The target is a DUF296 domain-containing protein from a candidate division WOR-3 bacterium: MEIKKINSELFFIRLEKNEEIINSLKDFATKNKIKGAFFWGIGAGKDFLIGYYDLKKKKYLKRKIKKECEIVSFLGNISHGKNEIFVHTHIIIADKNFKIFGGHLFSAFVSVTLEIFLSKIKIKLKRQPFPEIGLNLITFKKYHQ

The starting binder is an antibody Fv: VH: EVQLVESGGGLVQPGGSLRLSCAASGFTLSDYIMHWVRQAPGKGLEWVASIFPIADYTSYADSVKGRFTISADTSKNTAYLQMNSLRAEDTAVYYCAREFSGGFAYWGQGTLVTVSS VL: DIQMTQSPSSLSASVGDRVTITCRASQSIYSSLAWYQQKPGKAPKLLIYSASYLESGVPSRFSGSRSGTDFTLTISSLQPEDFATYYCQQRYTTLATFGQGTKVEIK

Co-folded model of the target and the binder:
């Protein structure tokens, strides 16, 4: 990967071919002590695992897309759970026939390049479990866990 | 804090089997690429196998393919290496490791496997 | 499979010397290379990731660089605690591979 700190609040990150996208951002956030962030990017990827959250079942419906695709939209945020970093990402991809897929991104690998801009958030974004939903959600509530 | 603890090593005869465990704490194991790496006495490091549980993905070194199986139990936050048809050349310290930007930043202490008649 | 050819296999140096260890990949791996230090009886310790980025807590005398398929670990001023074996490792493919190692001995 290539990293450029543009200023105190903004980074450029370029991921190289065969790098795993989600873990690369987790590693970046760990190394740079990111309290919270919003990021966006464009590029090309392969071997996508995307999901749709079924609230009734409290689980993700997952779909594998093994082919190489354009990454048309790549958006997310970085936050913290008890002992882990969350990279919450949604993606839109297009195949060579311009067929579109999208959802919650669990994993993908870069096929050519992925160019990411990341904006830091100065406060620590914390996630807590919401049992009624079955997900860890960002919250600013004062109530204790 | 991230911790990895290997267990299940020991003395085994050629042709025998062992299952190694890698208990993880401080992170959700299924979200990461996990590796087994071995080191024979007085020798260098040799990568053995990888698992990426969330992607349902595994890979193996040619030297162990067909004999070893890597797996994970997300409910126990534990990775496993099932080793079958063991040979003398499988004698090594076995480490589990978590991938970090293509490098392995987190390692367990290792567990010794000795294959001897 | 990608072969990682590491040189030298061993070296002797004095405290304060500049030490250079080279690793060559058999094909392009972009920046997907890491360097490790291992002391006897211990697990390896990550020094450098993505060819040139320093792991947290690693002294600044360690640096990594890339020229094509050639990768270099440099210790700018060797210290007594740097006596160890060093490994390069690629993770560009699903079949991770290590170099054979370089033993650094202090004179």
């Amino acid at each position: 990967m290539e990293i450029k700190k543009i200023n105190s609040e903004l980074f450029f990150i370029r991921l190289e071919k065969n790098e795993e996208i989600i873990n690369s951002l987790k590693d970046f956030a760990t190394k740079n002590k990111i309290k919270g962030a919003f990021f966006w990017g464009i590029g090309a990827g392969k071997d996508f695992l995307i999901g749709y959250y079924d609230l009734k079942k409290k689980k993700y419906l997952k779909r594998k897309i093994k082919k190489e695709c354009e990454i048309v939209s790549f958006l997310g945020n970085i936050s913290h759970g008890k002992n882990e970093i969350f990279v919450h990402t949604h993606i839109i991809i297009a195949d060579k026939n311009f067929k579109i897929f999208g959802g919650h991104l669990f994993s993908a690998f870069v096929s050519v390049t992925l160019e990411i801009f990341l904006s830091k958030i100065k406060i620590k974004l914390k996630r807590q479990p919401f049992p009624e939903i079955g997900l860890n959600l960002i919250t600013f509530k004062k109530y204790h866990q | 804090e991230v911790q990895l603890v290997e267990s299940g090593g020991g003395l085994v005869q050629p042709g025998g089997s062992l299952r190694l465990s890698c208990a993880a704490s401080g992170f959700t194991l299924s979200d990461y690429i996990m590796h087994w790496v071995r080191q024979a006495p007085g020798k260098g490091l040799e990568w053995v196998a990888s698992i990426f549980p969330i992607a349902d993905y595994t890979s193996y070194a040619d030297s162990v393919k067909g004999r070893f199986t890597i797996s994970a139990d997300t409910s126990k936050n534990t990775a496993y290496l099932q080793m079958n048809s063991l040979r003398a050349e499988d004698t090594a310290v076995y480490y589990c490791a978590r991938e970090f930007s293509g490098g392995f930043a987190y390692w367990g202490q290792g567990t010794l496997v000795t294959v001897s008649s | 499979d990608i072969q990682m050819t590491q040189s030298p296999s061993s070296l002797s140096a004095s405290v304060g010397d500049r030490v250079t260890i080279t690793c060559r990949a058999s094909q392009s791996i972009y920046s997907s290379l890491a360097w490790y230090q291992q002391k006897p009886g211990k697990a390896p310790k990550l020094l450098i990731y993505s060819a040139s980025y320093l792991e947290s807590g690693v002294p600044s005398r360690f640096s990594g660089s890339r020229s094509g398929t050639d990768f270099t670990l440099t210790i700018s001023s060797l210290q007594p605690e740097d006596f160890a074996t060093y490994y390069c490792q690629q993770r560009y493919t699903t079949l991770a591979t290590f170099g054979q190692g370089t033993k650094v001995e202090i004179k």

The site includes target residues M1 and I3, the loop from E16 to E20, a helix bearing N23, K26, D27, T30 and K31, and a patch formed by D47, L49, K64 and F106 to F109. Binder residues carry H: or L: for the heavy or light chain and are numbered sequentially along each; target residues have no prefix. All structures and effects on binding here are computed from a model's assessment of the interface, not measured. Each round starts from the best design so far, the parent.

Round 1 combines H:I54F, H:D56F and L:S50T. In the parent, H:I54 grazes L49 and F106, H:D56 forms a salt bridge with K64, and L:S50 brushes M1 and E19. With these substitutions, predicted affinity falls sharply. The variant has no reliably modelled binding position. Losing the salt bridge while crowding two rings into CDR-H2 may be responsible, but the effects cannot be separated.

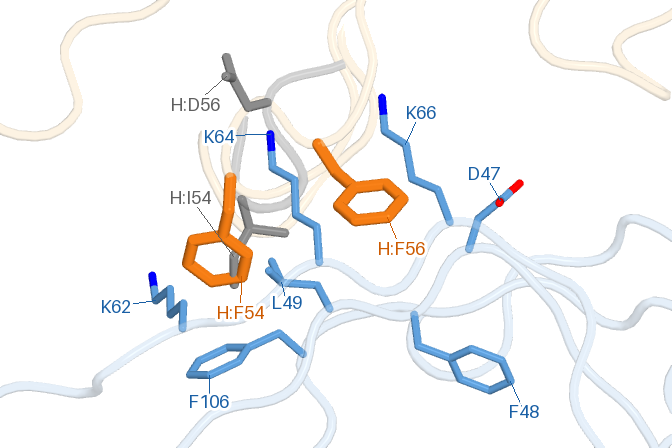
H:D56F and H:I54F are shown near L49, K64 and F106, with old side chains in gray, new ones in orange and target residues in blue. Here and below, any dashes link polar atoms that lie close in one sampled model; the text follows the consensus of the predictions, so the two can differ.

Round 2 makes H:G26H, H:A55L and L:Y49E. H:G26 has no lasting contact, H:A55 lightly touches K64 and S107, and L:Y49 rests against K31. The predicted result is a large loss of binding relative to the parent. The complex is too uncertain for its contacts to identify a cause.

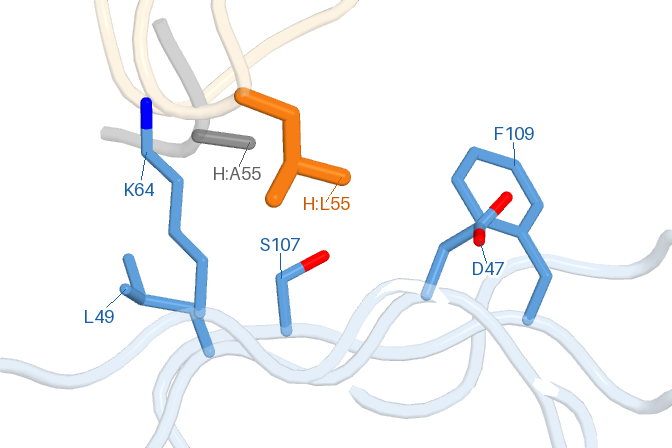
H:A55L is shown with D47, K64, S107 and F109.

Round 3 tries L:Y30F, L:S50P and L:S56P. L:Y30 lies against E16 and K17, while L:S50 brushes M1 and E19, and L:S56 brushes K31. This variant's expected affinity is far lower than the parent's. No dependable placement emerges. Two prolines could distort CDR-L2, although the missing tyrosine hydroxyl may also matter.

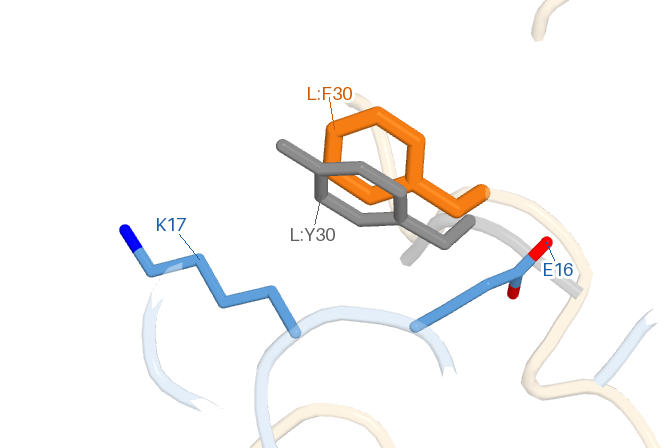
L:Y30F is laid onto the parent's pose beside E16 and K17.

Round 4 makes H:A55Q alone, replacing the CDR-H2 alanine that just reaches K64 and S107. With glutamine here, predicted affinity rises greatly. H:Q55 hydrogen-bonds to S107 and the backbone of D47, and packs against S107 and F109. Its length probably bridges a gap that a methyl group cannot, delivering an amide able both to donate and to accept hydrogen bonds. This variant becomes the parent.

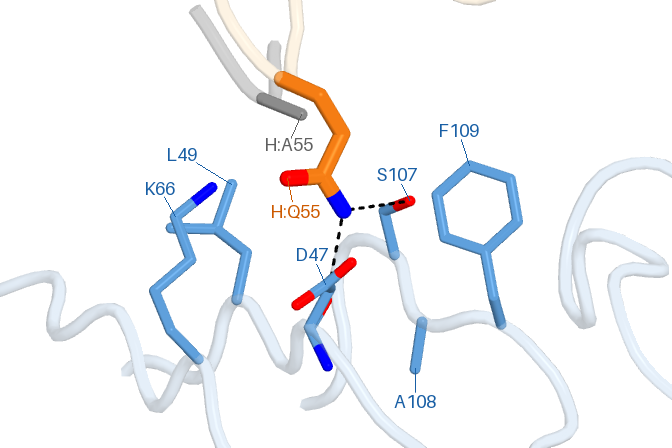
H:A55Q is shown among D47, S107 and F109.

Round 5 tests L:Y53V in CDR-L2, where the tyrosine leans on I3 and hydrogen-bonds to its backbone. The computed result is a large loss of binding. The variant cannot be placed with confidence. Valine is shorter and has no hydroxyl, so it may preserve neither interaction.

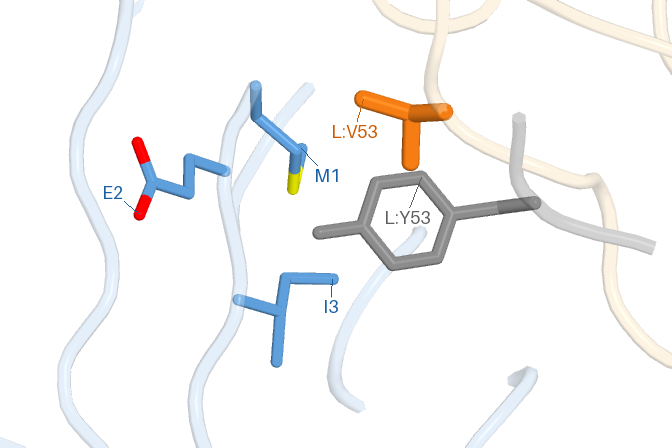
L:Y53V is shown beside M1, E2 and I3.

Round 6 introduces L:S32Y at a CDR-L1 serine that grazes E16. Modelled affinity is much lower than the parent's. The new ring packs against E19, but L:Y30 loses its packing with E16, and L:S31 loses its hydrogen bond to the M1 backbone. The added bulk seems to gain a contact by unsettling its neighbours.

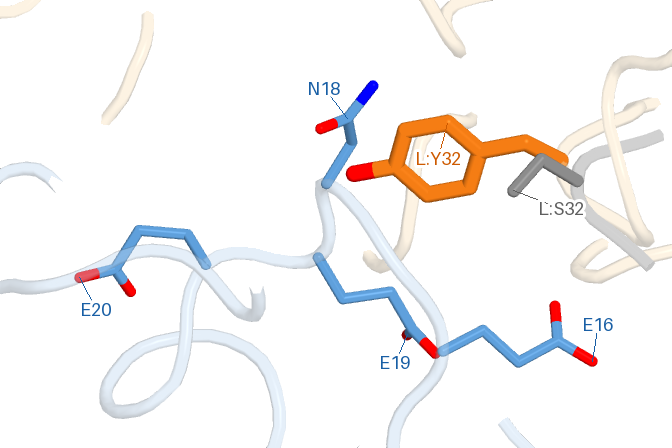
L:S32Y is shown with E16, N18, E19 and E20.

Round 7 combines H:Q55E, H:F100M and L:S31D. H:Q55 engages D47, S107 and F109, H:F100 rests on D27 and K31, and L:S31 hydrogen-bonds to E16 and the M1 backbone. With these changes, predicted affinity drops steeply. There is no trustworthy complex to inspect. Charge repulsion is plausible, since the new carboxylates replace side chains near the acidic D47 and E16.

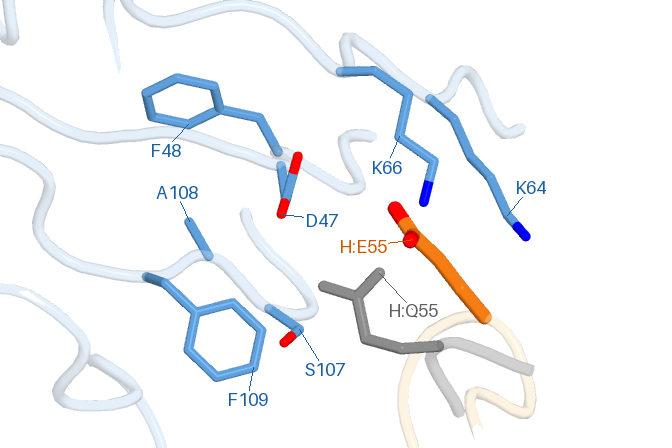
H:Q55E is laid onto the parent's pose near D47, S107 and F109.

Round 8 makes L:Y53F, removing only the hydroxyl from the tyrosine that packs against I3 and bonds to its backbone. The prediction for binding is a large loss against the parent. The binding position becomes uncertain, which suggests that in this parent the ring alone cannot make up for the lost hydrogen bond.

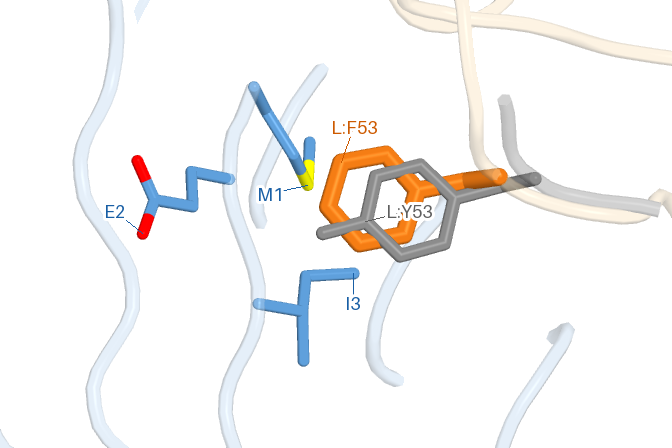
L:Y53F is shown beside M1, E2 and I3.

Round 9 tests H:Y57R, at a CDR-H2 tyrosine with no consistent target contact. The variant's predicted affinity is higher than the parent's. H:R57 forms a salt bridge with D47 and packs against F109. Arginine likely suits this spot because it offers a positive tip to the acid and a long side chain to the ring. The substitution joins H:A55Q in the parent.

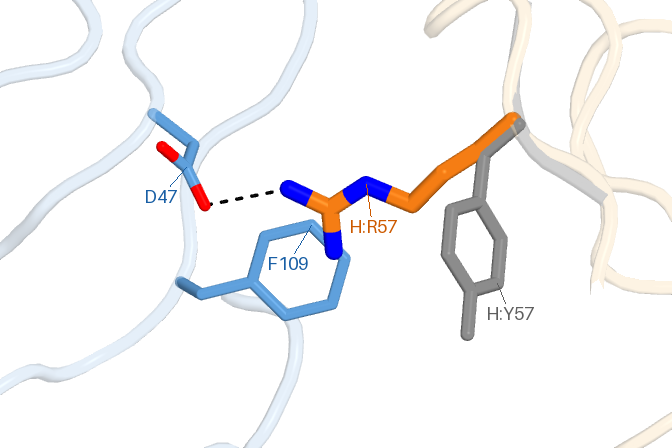
H:Y57R is shown with D47 and F109.

Round 10 combines H:G102Q, H:F104L and L:Y53I. Neither CDR-H3 residue touches the target steadily, while L:Y53 holds I3. With these substitutions, predicted affinity stays about where it was, and the parent is retained. H:Q102 hydrogen-bonds to the N18 backbone and packs against E19, H:L104 makes no lasting contact, and L:I53 only skims M1 and I3. The gain around N18 may offset the loss at I3, or isoleucine may be better tolerated than valine or phenylalanine.

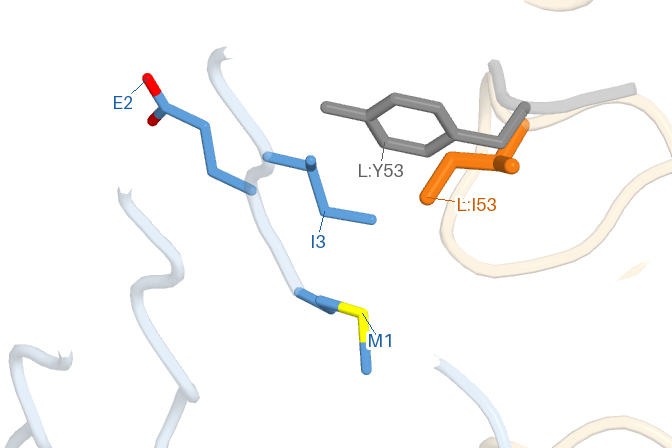
L:Y53I is shown beside M1, E2 and I3.

Round 11 makes H:Q55R, L:Y30L and L:Y53I. H:Q55 contacts D47, S107 and F109, and in this parent its backbone also bonds to K64. L:Y30 lies on E16 and K17, and L:Y53 holds I3. The expected result is a large loss of binding. H:R55 keeps the bonds to D47 and S107 and reaches L49, but gives up F109 and K64. L:L30 retains the old packing, L:I53 packs against M1 and I3 without the hydrogen bond, and H:F100 loses contact with T30. Any of these losses could contribute.

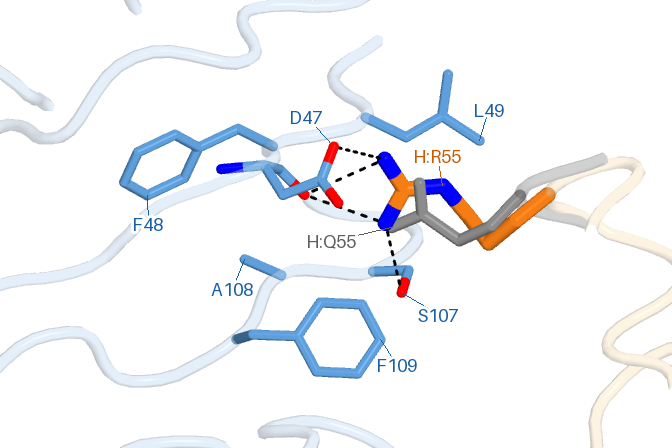
H:Q55R is shown with D47, L49, S107 and F109.

Round 12 tries H:F100N, H:Y106H and L:Y49W. H:F100 covers D27, T30 and K31, H:Y106 has no steady partner, and L:Y49 rests against K31. Computed affinity is similar to that of the parent, which stays. H:N100 packs only against D27, H:S101 loses its backbone bond to D27, and H:H106 remains unengaged. L:W49 reaches M1 as well as K31, perhaps compensating for the reduced contact with the helix.

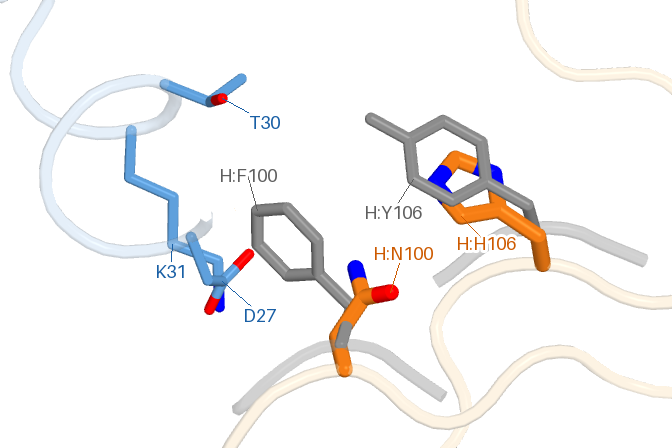
H:F100N and H:Y106H are shown with D27, T30 and K31.

Round 13 combines H:G102Q, H:A105K and L:Y53I. H:G102 and H:A105 have no lasting target contacts, and L:Y53 holds I3. With this set, predicted affinity rises, and all three substitutions are carried forward. H:Q102 again engages N18 and E19, H:K105 grazes T30, and L:I53 skims M1, I3 and K31. H:Y32 gains packing against K26. Meanwhile K31 changes partners, losing H:F100, L:Y49 and a salt bridge with L:E55, but gaining a bond to the L:L54 backbone and packing with L:S56. Compared with round 10, this variant both adds H:K105 and keeps H:F104, so either could underlie the gain, possibly through this rearrangement.

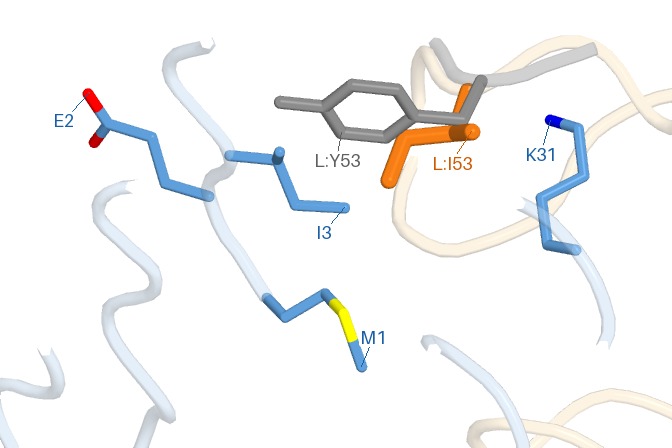
L:Y53I is shown with M1, I3 and K31.

Round 14 makes H:D31W, H:F52M and L:Y92E. H:D31 forms a salt bridge with K26, sits near the like-charged E84 and bonds to N23 through its backbone. H:F52 lies on E20 and F109, while L:Y92 packs against K17 and N18 and makes a backbone bond to N18. The predicted result is a loss of binding relative to the parent. Both backbone bonds survive, and H:M52 keeps the old packing partners. H:W31 trades the salt bridge for contact with F106, and L:E92 trades packing for another hydrogen bond to N18. H:I33 gains F109, but H:Y32 loses K26, L:Y30 loses E16 and L:S56 loses K31. The new contacts apparently fail to repay these scattered losses.

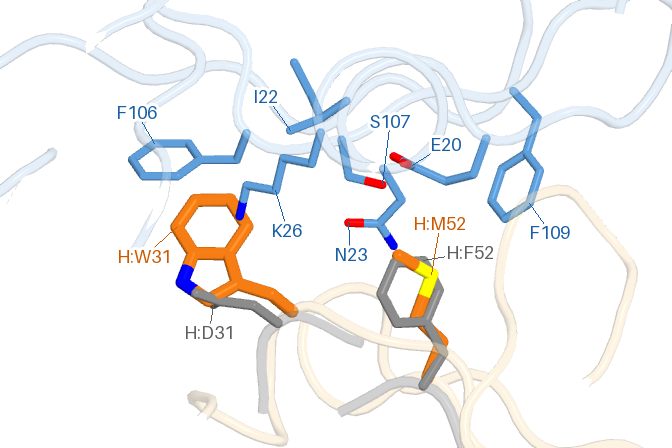
H:F52M and H:D31W are shown with E20, N23, K26, F106 and F109.

The best design overall comes from round 13 and is predicted to bind far better than the start, with a confidently modelled interface. It carries H:A55Q, H:Y57R, H:G102Q, H:A105K and L:Y53I: VH: EVQLVESGGGLVQPGGSLRLSCAASGFTLSDYIMHWVRQAPGKGLEWVASIFPIQDRTSYADSVKGRFTISADTSKNTAYLQMNSLRAEDTAVYYCAREFSQGFKYWGQGTLVTVSS VL: DIQMTQSPSSLSASVGDRVTITCRASQSIYSSLAWYQQKPGKAPKLLIYSASILESGVPSRFSGSRSGTDFTLTISSLQPEDFATYYCQQRYTTLATFGQGTKVEIK

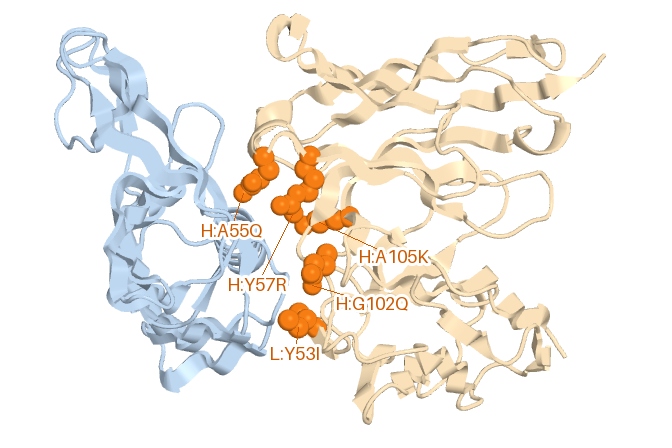
The whole final complex is shown with the target in pale blue, the binder in pale orange and the side chains that differ from the start as orange spheres.

Against this target, the predictions most clearly favor long polar side chains in CDR-H2: glutamine at H:55 for S107 and the D47 backbone, and arginine at H:57 for the D47 charge, both packing against F109. Each is supported by a single substitution. Glutamine at H:102 adds contact with N18 and E19, though its benefit, like that of H:K105, appears only in combination. The rest of the modelled interface draws on an acid at H:31 for K26, serines at H:101 and L:31 for D27 and E16, and aromatic packing from H:Y32, H:F52, H:F100, L:Y30 and L:Y92.

The predictions disfavor a bulky tyrosine at L:32, and valine or phenylalanine alone at L:53, where isoleucine is seen to be tolerated only alongside H:Q102. More tentatively, because the evidence comes from combined substitutions, they argue against new acids beside D47 or E16, prolines in CDR-L2, and trading salt-bridging aspartates for large rings.